The target is a DUF937 domain-containing protein from *Dokdonella*, and the binder is a nanobody.

Target sequence: MALLEDILNRYLGGAAGANSAAEDFSHVAQNVPPDVLSKGIGAAFGSNATPDVGQMVAQTFANATPEQRAALLNHLAEMLGPNAGAVLGGLLGQGGAVGSVTADQAQQVDPQQVQVAVTQAQRHDPGIVDGLSDFYAQHSGLIKTLGGAALTIALAKISQHMKTA

Starting nanobody, numbered sequentially along the chain: QVQLQESGGGLVQAGGSLRLSCAASGSTDNIYAMGWYRQAPGKEREQVAGILDGGKTNYADSVKGRFTISRDNDTVYLQMNSLKPEDTAVYYCAAYPGYSGGYRNRRVYWGQGTQVTVSS

Structure prediction before any mutation:
Amino acid sequence: MALLEDILNRYLGGAAGANSAAEDFSHVAQNVPPDVLSKGIGAAFGSNATPDVGQMVAQTFANATPEQRAALLNHLAEMLGPNAGAVLGGLLGQGGAVGSVTADQAQQVDPQQVQVAVTQAQRHDPGIVDGLSDFYAQHSGLIKTLGGAALTIALAKISQHMKTA
Amino acid sequence: QVQLQESGGGLVQAGGSLRLSCAASGSTDNIYAMGWYRQAPGKEREQVAGILDGGKTNYADSVKGRFTISRDNDTVYLQMNSLKPEDTAVYYCAAYPGYSGGYRNRRVYWGQGTQVTVSS
Repeated sequence: MALLEDILNRYLGGAAGANSAAEDFSHVAQNVPPDVLSKGIGAAFGSNATPDVGQMVAQTFANATPEQRAALLNHLAEMLGPNAGAVLGGLLGQGGAVGSVTADQAQQVDPQQVQVAVTQAQRHDPGIVDGLSDFYAQHSGLIKTLGGAALTIALAKISQHMKTA
Repeated sequence: QVQLQESGGGLVQAGGSLRLSCAASGSTDNIYAMGWYRQAPGKEREQVAGILDGGKTNYADSVKGRFTISRDNDTVYLQMNSLKPEDTAVYYCAAYPGYSGGYRNRRVYWGQGTQVTVSS
């Protein structure tokens, strides 16, 4: 297994060979602090080179386990607080409360509904993108489903942050 | 505390262009996103364009292809081309702090607004 520093140097400056980005990201995610990982994931979400945030979140949701789906929906509700019902609409089901979405309920949610809800949430409060990055730092396997461009951007940002630290 | 100062508004004929600027000052390290909003008389304030810390942009459908948001350090710009009378409004700059897992009383910062008037 390559040393962390060797991997990060490959991505420094943003000119990486993307063929091994998923494997490299898996290694880096296990070996950097969560707040650094969150900054890298945030760079992927915030880059002009990646799809809209709502699309990216919907894609991760579609590939998530029922438990991970519930965790994402509950995190969104927590970030929005009292506004969760108004912004997320029926996505939270009949419960509507923070921490109330079950895995079974989350499995019934259409990823397209997640795309719409995240887009609305972002228009309401674009700071939620920062909070989503924190969520994915704790569920980093989901971010790999976004493909090499997003992962390369994340790795480049992590590399930059680690070099200045 | 963040202060926002808009400039660049004015009167322009339909089809013309204007460039709005918004300079942010104060404690700006915590700002994750900035954007432009507008409010026409008798209407609710609506988002026109936004930009995230990493440069990703988004636009209202009504301005897509005509308006461009950009950012240089703590200044955000809105280039407005092919202006229509329907674009007449007060334009506001906004700055959004990042979410930090418990920032429950997050403060959105607003500029005072700059008038844009597009004549027929």

Every structure and every effect on binding described here was computed by a prediction model rather than measured, so each is best read as a reasonable guess.

The first step combined Tyr32His in CDR1 with Gly54Glu in CDR2. In the parent, here the starting design, Tyr32 lay against Val129 and Asp130 of the target, while Gly54 made only slight contact with the target's Gly46 and Ser47. The pair was predicted to leave binding about level, and the parent was kept. His32 formed a hydrogen bond with Asp130 but no longer covered Val129. Glu54 reached Ala43 and Gly46 and formed a salt bridge with Lys157, and the binder's Tyr103 picked up Gly81 and Pro82. Perhaps the new polar contacts only made up for the lost aromatic surface at position 32.

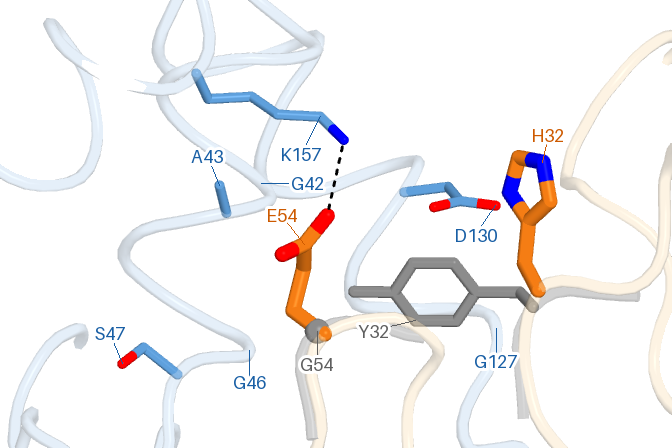
Tyr32His/Gly54Glu near target residues Ala43, Gly46, Asp130 and Lys157, with the old side chains in gray, the new ones in orange and the target's residues in blue. Here and below, any dashes link polar atoms that lie close in one sampled model; the discussion ignores those that don't recur across predictions.

The second step was a single change in CDR3, Tyr99Met. Tyr99 rested on the target's Met79 and Gly131, and its backbone hydrogen-bonded to Asp130. The change was predicted to strengthen binding, and Met99 was carried forward in a new parent. Methionine kept all of those contacts and added Gly127 and Ile128. Elsewhere, the side chain of Tyr37 gained a hydrogen bond to the backbone of Arg123 and Tyr103 gained contact with Glu78, while Lys56 lost one hydrogen bond, to the backbone of Thr50. A likely reason is that methionine, flexible and without a hydroxyl group, suits this largely nonpolar surface better than tyrosine.

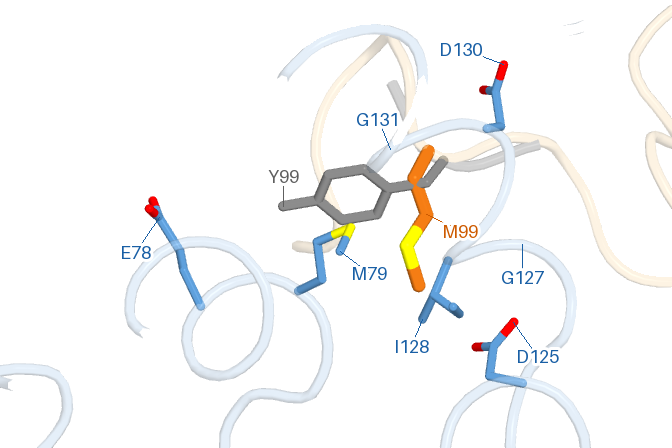
Tyr99Met beside target residues Met79, Gly127, Ile128 and Gly131.

The third step made two changes in CDR2, Leu52Phe and Thr57Asn. Leu52 sat against Gly46 and Val129 of the target; Thr57 made only light contact with Asn48. Together the changes were expected to hurt badly, and the parent stayed. The model no longer placed the binder with any confidence, so there were no new contacts to interpret. One possibility is that the larger, rigid ring of phenylalanine did not fit where leucine had been, but the pair was never separated, and Thr57Asn may share the blame.

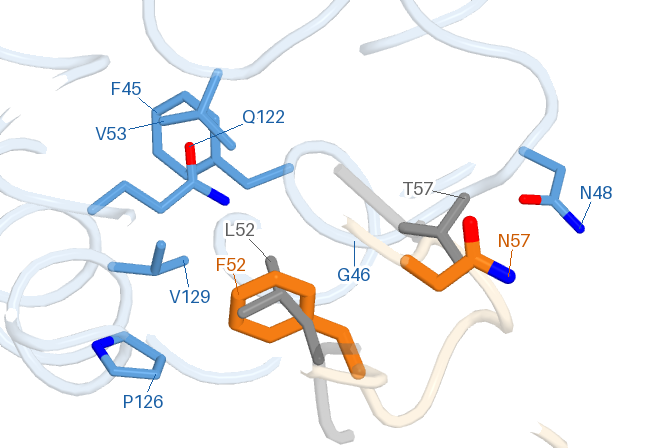
Leu52Phe/Thr57Asn near target residues Gly46, Asn48 and Val129.

The fourth step joined Tyr32Leu in CDR1 to Gly55Ser in CDR2. Tyr32 still covered Val129 and Asp130, and the backbone of Gly55 hydrogen-bonded to the target's Asn48. The modelled interface deteriorated sharply, and the parent was retained. The nanobody settled in a different pose, in which Leu32 touched Asp125 and Ser55 had no lasting contact with the target. Losing the aromatic ring at position 32 may have loosened the original arrangement, though this step alone cannot separate that from the effect of the serine.

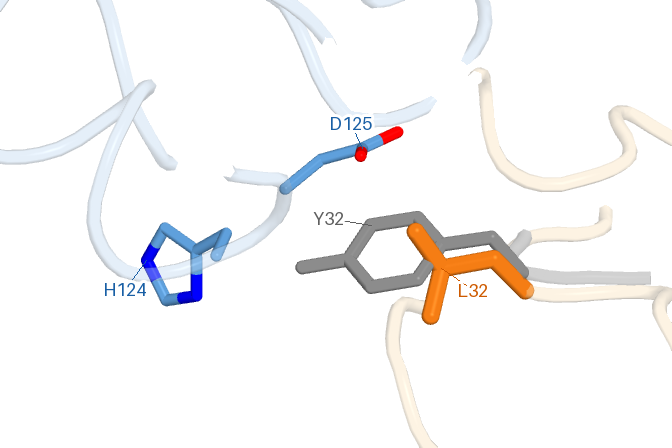
Tyr32Leu near target residues His124 and Asp125, with the old binder laid onto the new pose.

The fifth step returned to CDR2 with Leu52Ile and Gly54Phe. Leu52 lay on Gly46 and Val129, and Gly54, having no side chain, only grazed Gly46 and Ser47. This pair was predicted to stabilize the complex, and both changes passed into a new parent. Ile52 held the same two target residues as leucine had. Phe54 spread over Gly42, Ala43, Gly46 and the side chain of Lys157, and Lys56 regained its hydrogen bond to the backbone of Thr50. The new contact is mostly at position 54, where a large nonpolar side chain probably covers surface that glycine left open. Still, the changes were not tested apart.

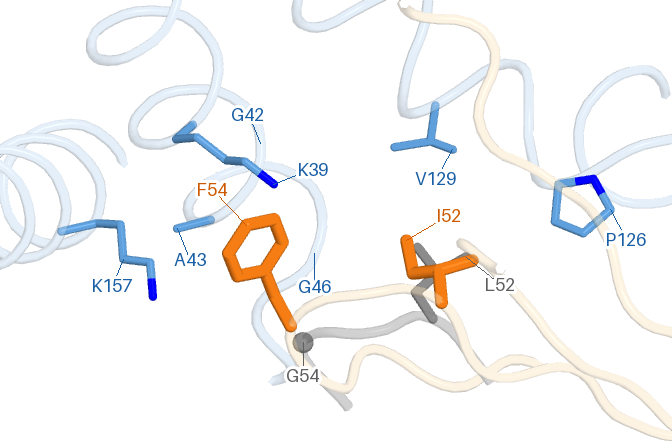
Leu52Ile/Gly54Phe near target residues Gly42, Ala43, Gly46, Val129 and Lys157.

The sixth step paired Tyr32Phe in CDR1 with Asn58Glu in CDR2. Tyr32 was in contact with Val129 and Asp130, and Asn58 was just within reach of the target's Gln122. Predicted binding was essentially unchanged, so the parent stood. Phe32 kept both of tyrosine's contacts, and Glu58 formed a salt bridge with Arg123. The likely inference is that the aromatic ring at position 32 matters more than its hydroxyl group. The added salt bridge brought no visible net gain.

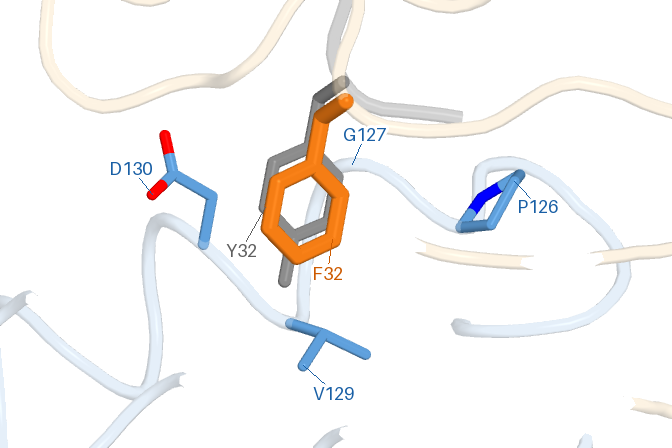
Tyr32Phe beside target residues Val129 and Asp130.

The seventh step trimmed two side chains, with Ile52Val in CDR2 and Tyr103Phe in CDR3. Ile52 touched Gly46 and Val129; Tyr103 lay against Glu78 and Met79. The combination was predicted to weaken binding, and the parent was kept. Val52 held on to Gly46 but lost Val129, whereas Phe103 kept both of its neighbors. Ser100, also in CDR3, lost a hydrogen bond to the target's Asp134. Valine is one carbon shorter than isoleucine, which may explain the lost contact at Val129, but the share of each change is unknown.

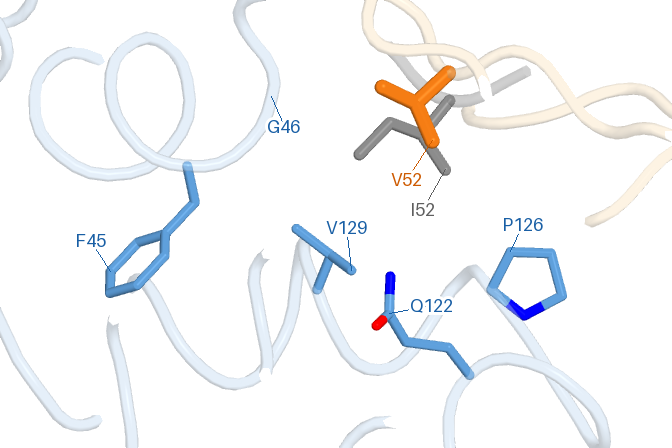
Ile52Val near target residues Gly46 and Val129.

The eighth step put Tyr32Trp in CDR1 together with Asn58Ser in CDR2. The parent's Tyr32 covered Val129 and Asp130, and its Asn58 brushed Gln122. The pair was expected to hurt severely, and the parent remained. Yet Trp32 still touched both Val129 and Asp130, and all that Ser58 gave up was a marginal contact. The listed contacts do not account for so large a loss. Tryptophan's greater bulk might strain the fit, but that is only a guess.

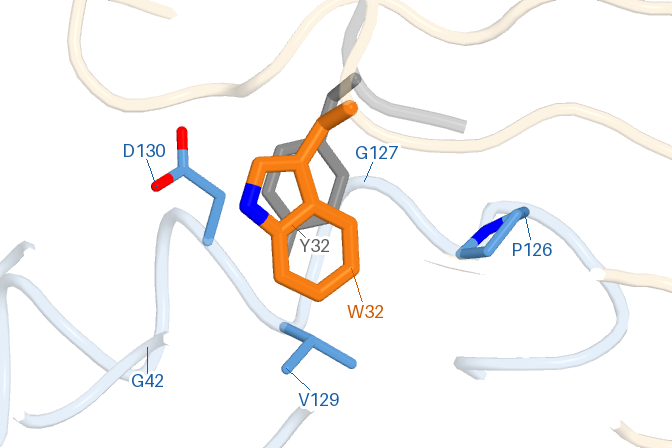
Tyr32Trp near target residues Gly127, Val129 and Asp130.

The ninth step made two more CDR2 changes, Gly55Lys and Tyr59His. The backbone of Gly55 hydrogen-bonded to Asn48, while Tyr59 had no lasting contact with the target. The complex was predicted to be strongly destabilized, and the parent was not replaced. No dependable placement of the binder emerged, so any new contacts are unknown. A long, charged side chain may be hard to fit at a position where glycine sits close to the target, although the histidine could also have contributed.

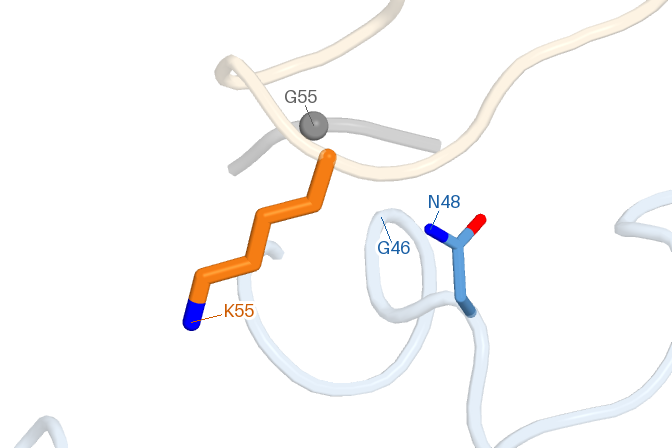
Gly55Lys near target residues Gly46 and Asn48.

The tenth step also stayed in CDR2, with Phe54Ser and Thr57Arg. Phe54 covered Gly42, Ala43, Gly46 and Lys157 of the target, and the backbone of Thr57 hydrogen-bonded to Asn48. Predicted binding fell steeply, and the parent held its place. The model again gave no reliable arrangement. Serine is too small and polar to replace phenylalanine's nonpolar surface, which probably mattered, but the arginine's effect cannot be separated from it.

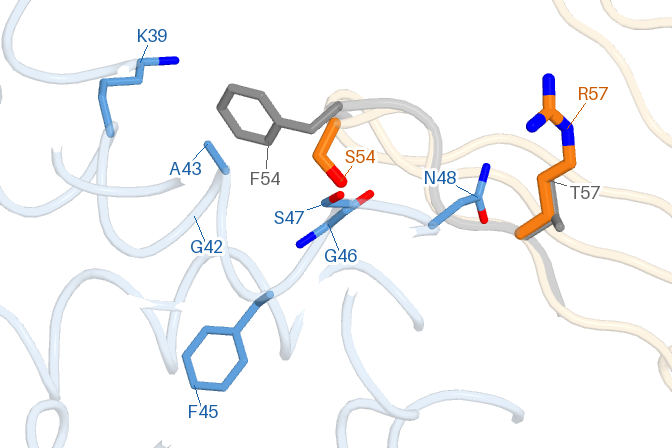
Phe54Ser/Thr57Arg near target residues Gly42, Ala43, Gly46 and Asn48, with the variant laid onto the earlier design's pose.

The eleventh step tested Tyr32Leu by itself. In the parent, Tyr32 lay on Val129 and Asp130. The modelled interface deteriorated badly, and the parent was kept. The binder could not be placed with confidence. This time no second change clouds the reading: leucine at position 32 was enough to cause a large predicted loss. Leucine is nonpolar but has no flat aromatic ring, which is the probable difference from the well-tolerated phenylalanine.

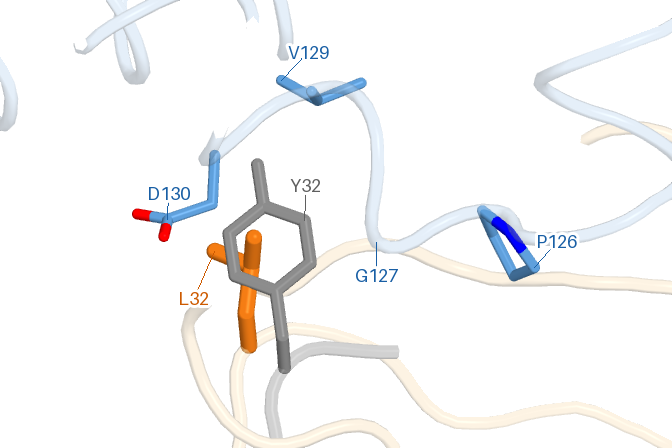
Tyr32Leu near target residues Val129 and Asp130.

The twelfth step combined Asp53Glu and Gly55Arg, both in CDR2. Asp53 made slight contact with Lys39 and Gly46 of the target, and Gly55 offered its backbone hydrogen bond to Asn48. The pair was predicted to destabilize the complex, and the parent stayed. Arg55 preserved the bond to Asn48, but Glu53 found no steady partner, Phe54 lost Lys157, and Thr57 lost its own backbone hydrogen bond to Asn48. A bulky arginine in place of glycine may have disturbed the neighboring residues, though the glutamate was present too.

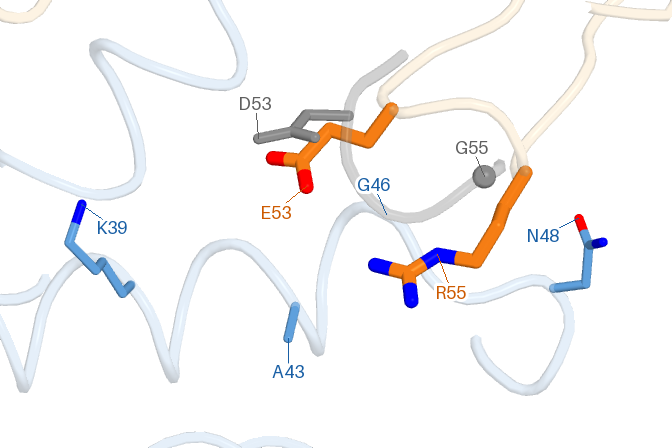
Asp53Glu/Gly55Arg near target residues Lys39, Gly46 and Asn48.

The thirteenth step was Tyr32Gly alone, removing the CDR1 side chain that rested on Val129 and Asp130. The change was predicted to weaken binding greatly, and the parent was retained. Gly32 had no lasting contact with the target. The simplest inference is that, without a side chain, this position could no longer cover Val129 and Asp130.

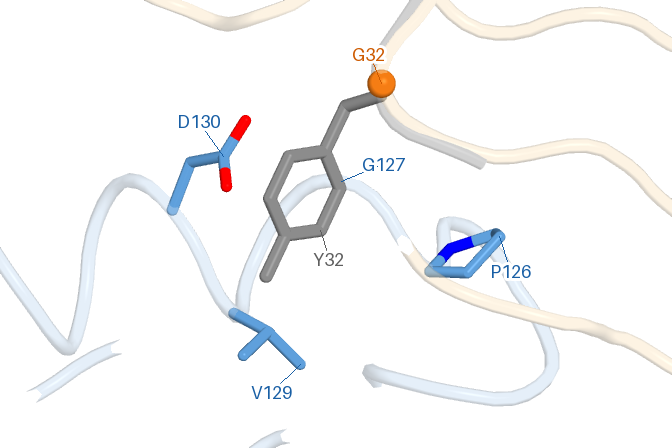
Tyr32Gly near target residues Val129 and Asp130.

The fourteenth step brought Asp53Glu in CDR2 together with Tyr96His in CDR3. Asp53 was only in light contact with Lys39 and Gly46, and Tyr96 lay against Asp125 and Pro126. The modelled interface improved, and both changes were carried into a new parent. Glu53 formed a salt bridge with Lys39, and His96 hydrogen-bonded to Asp125 while staying on Pro126. The framework residue Asp61 also gained a salt bridge with Arg123. Glutamate's extra length probably helped it reach the lysine, but how much each change contributed is not known.

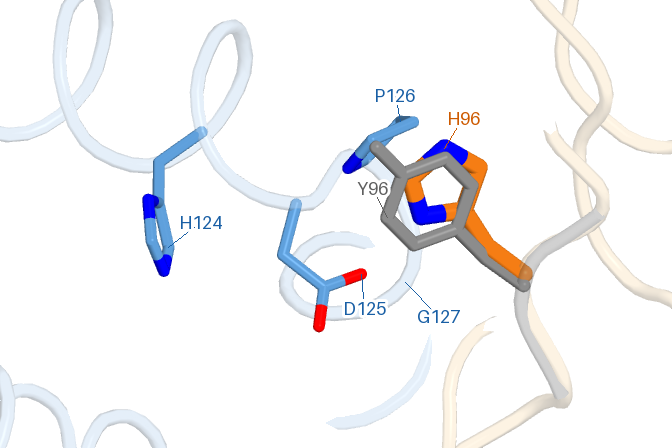
Tyr96His beside target residues Asp125 and Pro126.

The fifteenth step joined Phe54Tyr in CDR2 to Tyr103His in CDR3. Phe54 covered Gly42, Ala43, Gly46 and Lys157, and Tyr103 touched Glu78 and Met79. The pair was expected to make little difference, and the parent was kept. Tyr54 stayed on the three small residues but lost Lys157, His103 kept only Met79, and the salt bridge from Glu53 to Lys39 disappeared. Tyrosine retains an aromatic ring, which may be why position 54 tolerated it; the contacts do not show what offset the losses.

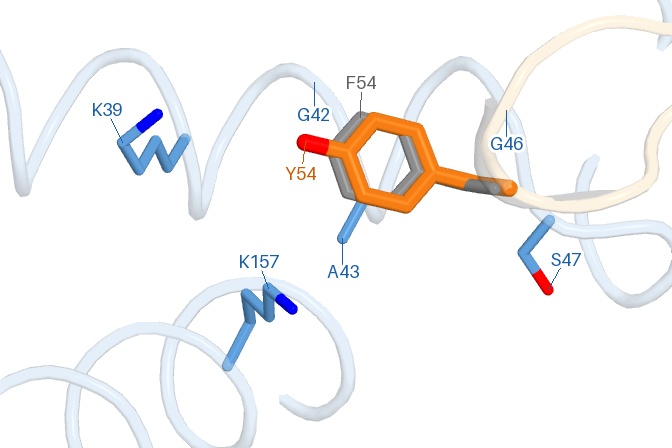
Phe54Tyr near target residues Gly42, Ala43, Gly46 and Lys157.

The sixteenth step was Phe54Pro alone, at the CDR2 position resting on Gly42, Ala43, Gly46 and Lys157. It was predicted to destabilize the complex severely, and the parent stood. The binder had no trustworthy placement. Proline is small and also restricts the backbone, so it probably could neither cover this surface nor keep the loop's shape.

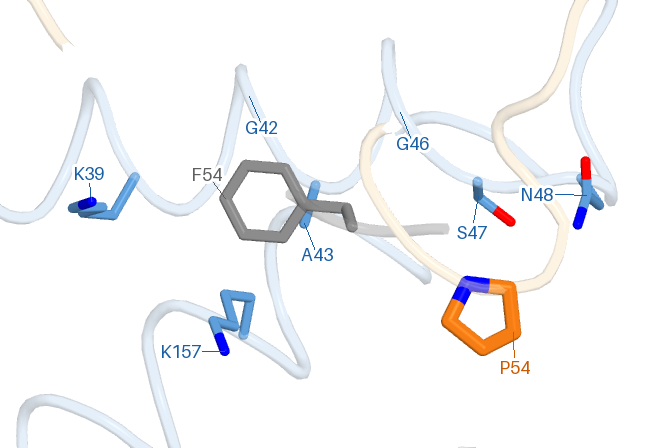
Phe54Pro near target residues Gly42, Ala43, Gly46 and Lys157, with the variant laid onto the earlier design's pose.

The overall best was therefore the parent from the fourteenth step, carrying Leu52Ile, Asp53Glu, Gly54Phe, Tyr96His and Tyr99Met. It was predicted to bind far better than the starting nanobody.

Best design: QVQLQESGGGLVQAGGSLRLSCAASGSTDNIYAMGWYRQAPGKEREQVAGIIEFGKTNYADSVKGRFTISRDNDTVYLQMNSLKPEDTAVYYCAAHPGMSGGYRNRRVYWGQGTQVTVSS

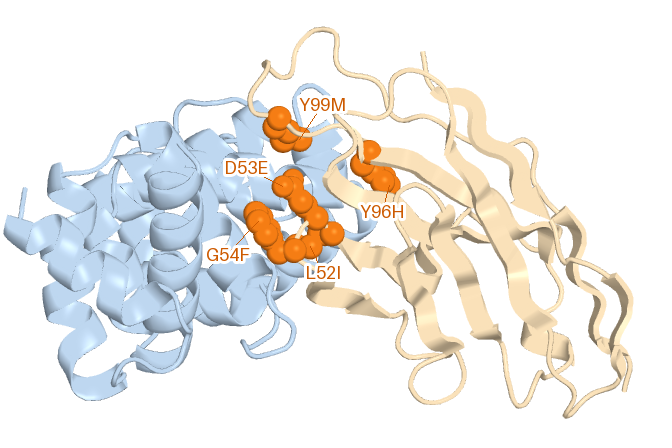
The whole modelled complex, with the target in pale blue, the nanobody in pale orange and the side chains that differ from the start as orange spheres.

What this target wants from a binder, as far as the predictions go, is first an aromatic side chain at position 32, over Val129 and Asp130. Tyrosine and phenylalanine served about equally; leucine and glycine each failed alone. Histidine was tolerated in a pair, and tryptophan did badly in one.

In CDR2, the predictions favor a broad aromatic residue at position 54, over Gly42, Ala43 and Gly46. Phenylalanine or tyrosine suited it, while proline alone, and serine in a pair, did not. Position 52 favors isoleucine or leucine against Gly46 and Val129; phenylalanine and valine both fared worse, though always with a partner change. Glycine is the safest choice at 55, since serine, lysine and arginine all came with losses, again in pairs. Lys56 was never varied, but its many hydrogen bonds to Phe45, Gly46, Thr50 and Pro51 argue for keeping it.

Charge is best matched to the target's own. Glutamate at 53 can pair with Lys39, though it did so only in the favorable combination with His96 and not beside Arg55. Arg106, also never varied, forms a salt bridge with Asp125, to which His96 adds a hydrogen bond. Lys64 lies near the target's Arg123, a like-charge pairing that was left untested. In CDR3, methionine at 99 is the clearest single gain, favoring a flexible nonpolar side chain over Met79, Gly127, Ile128 and Gly131.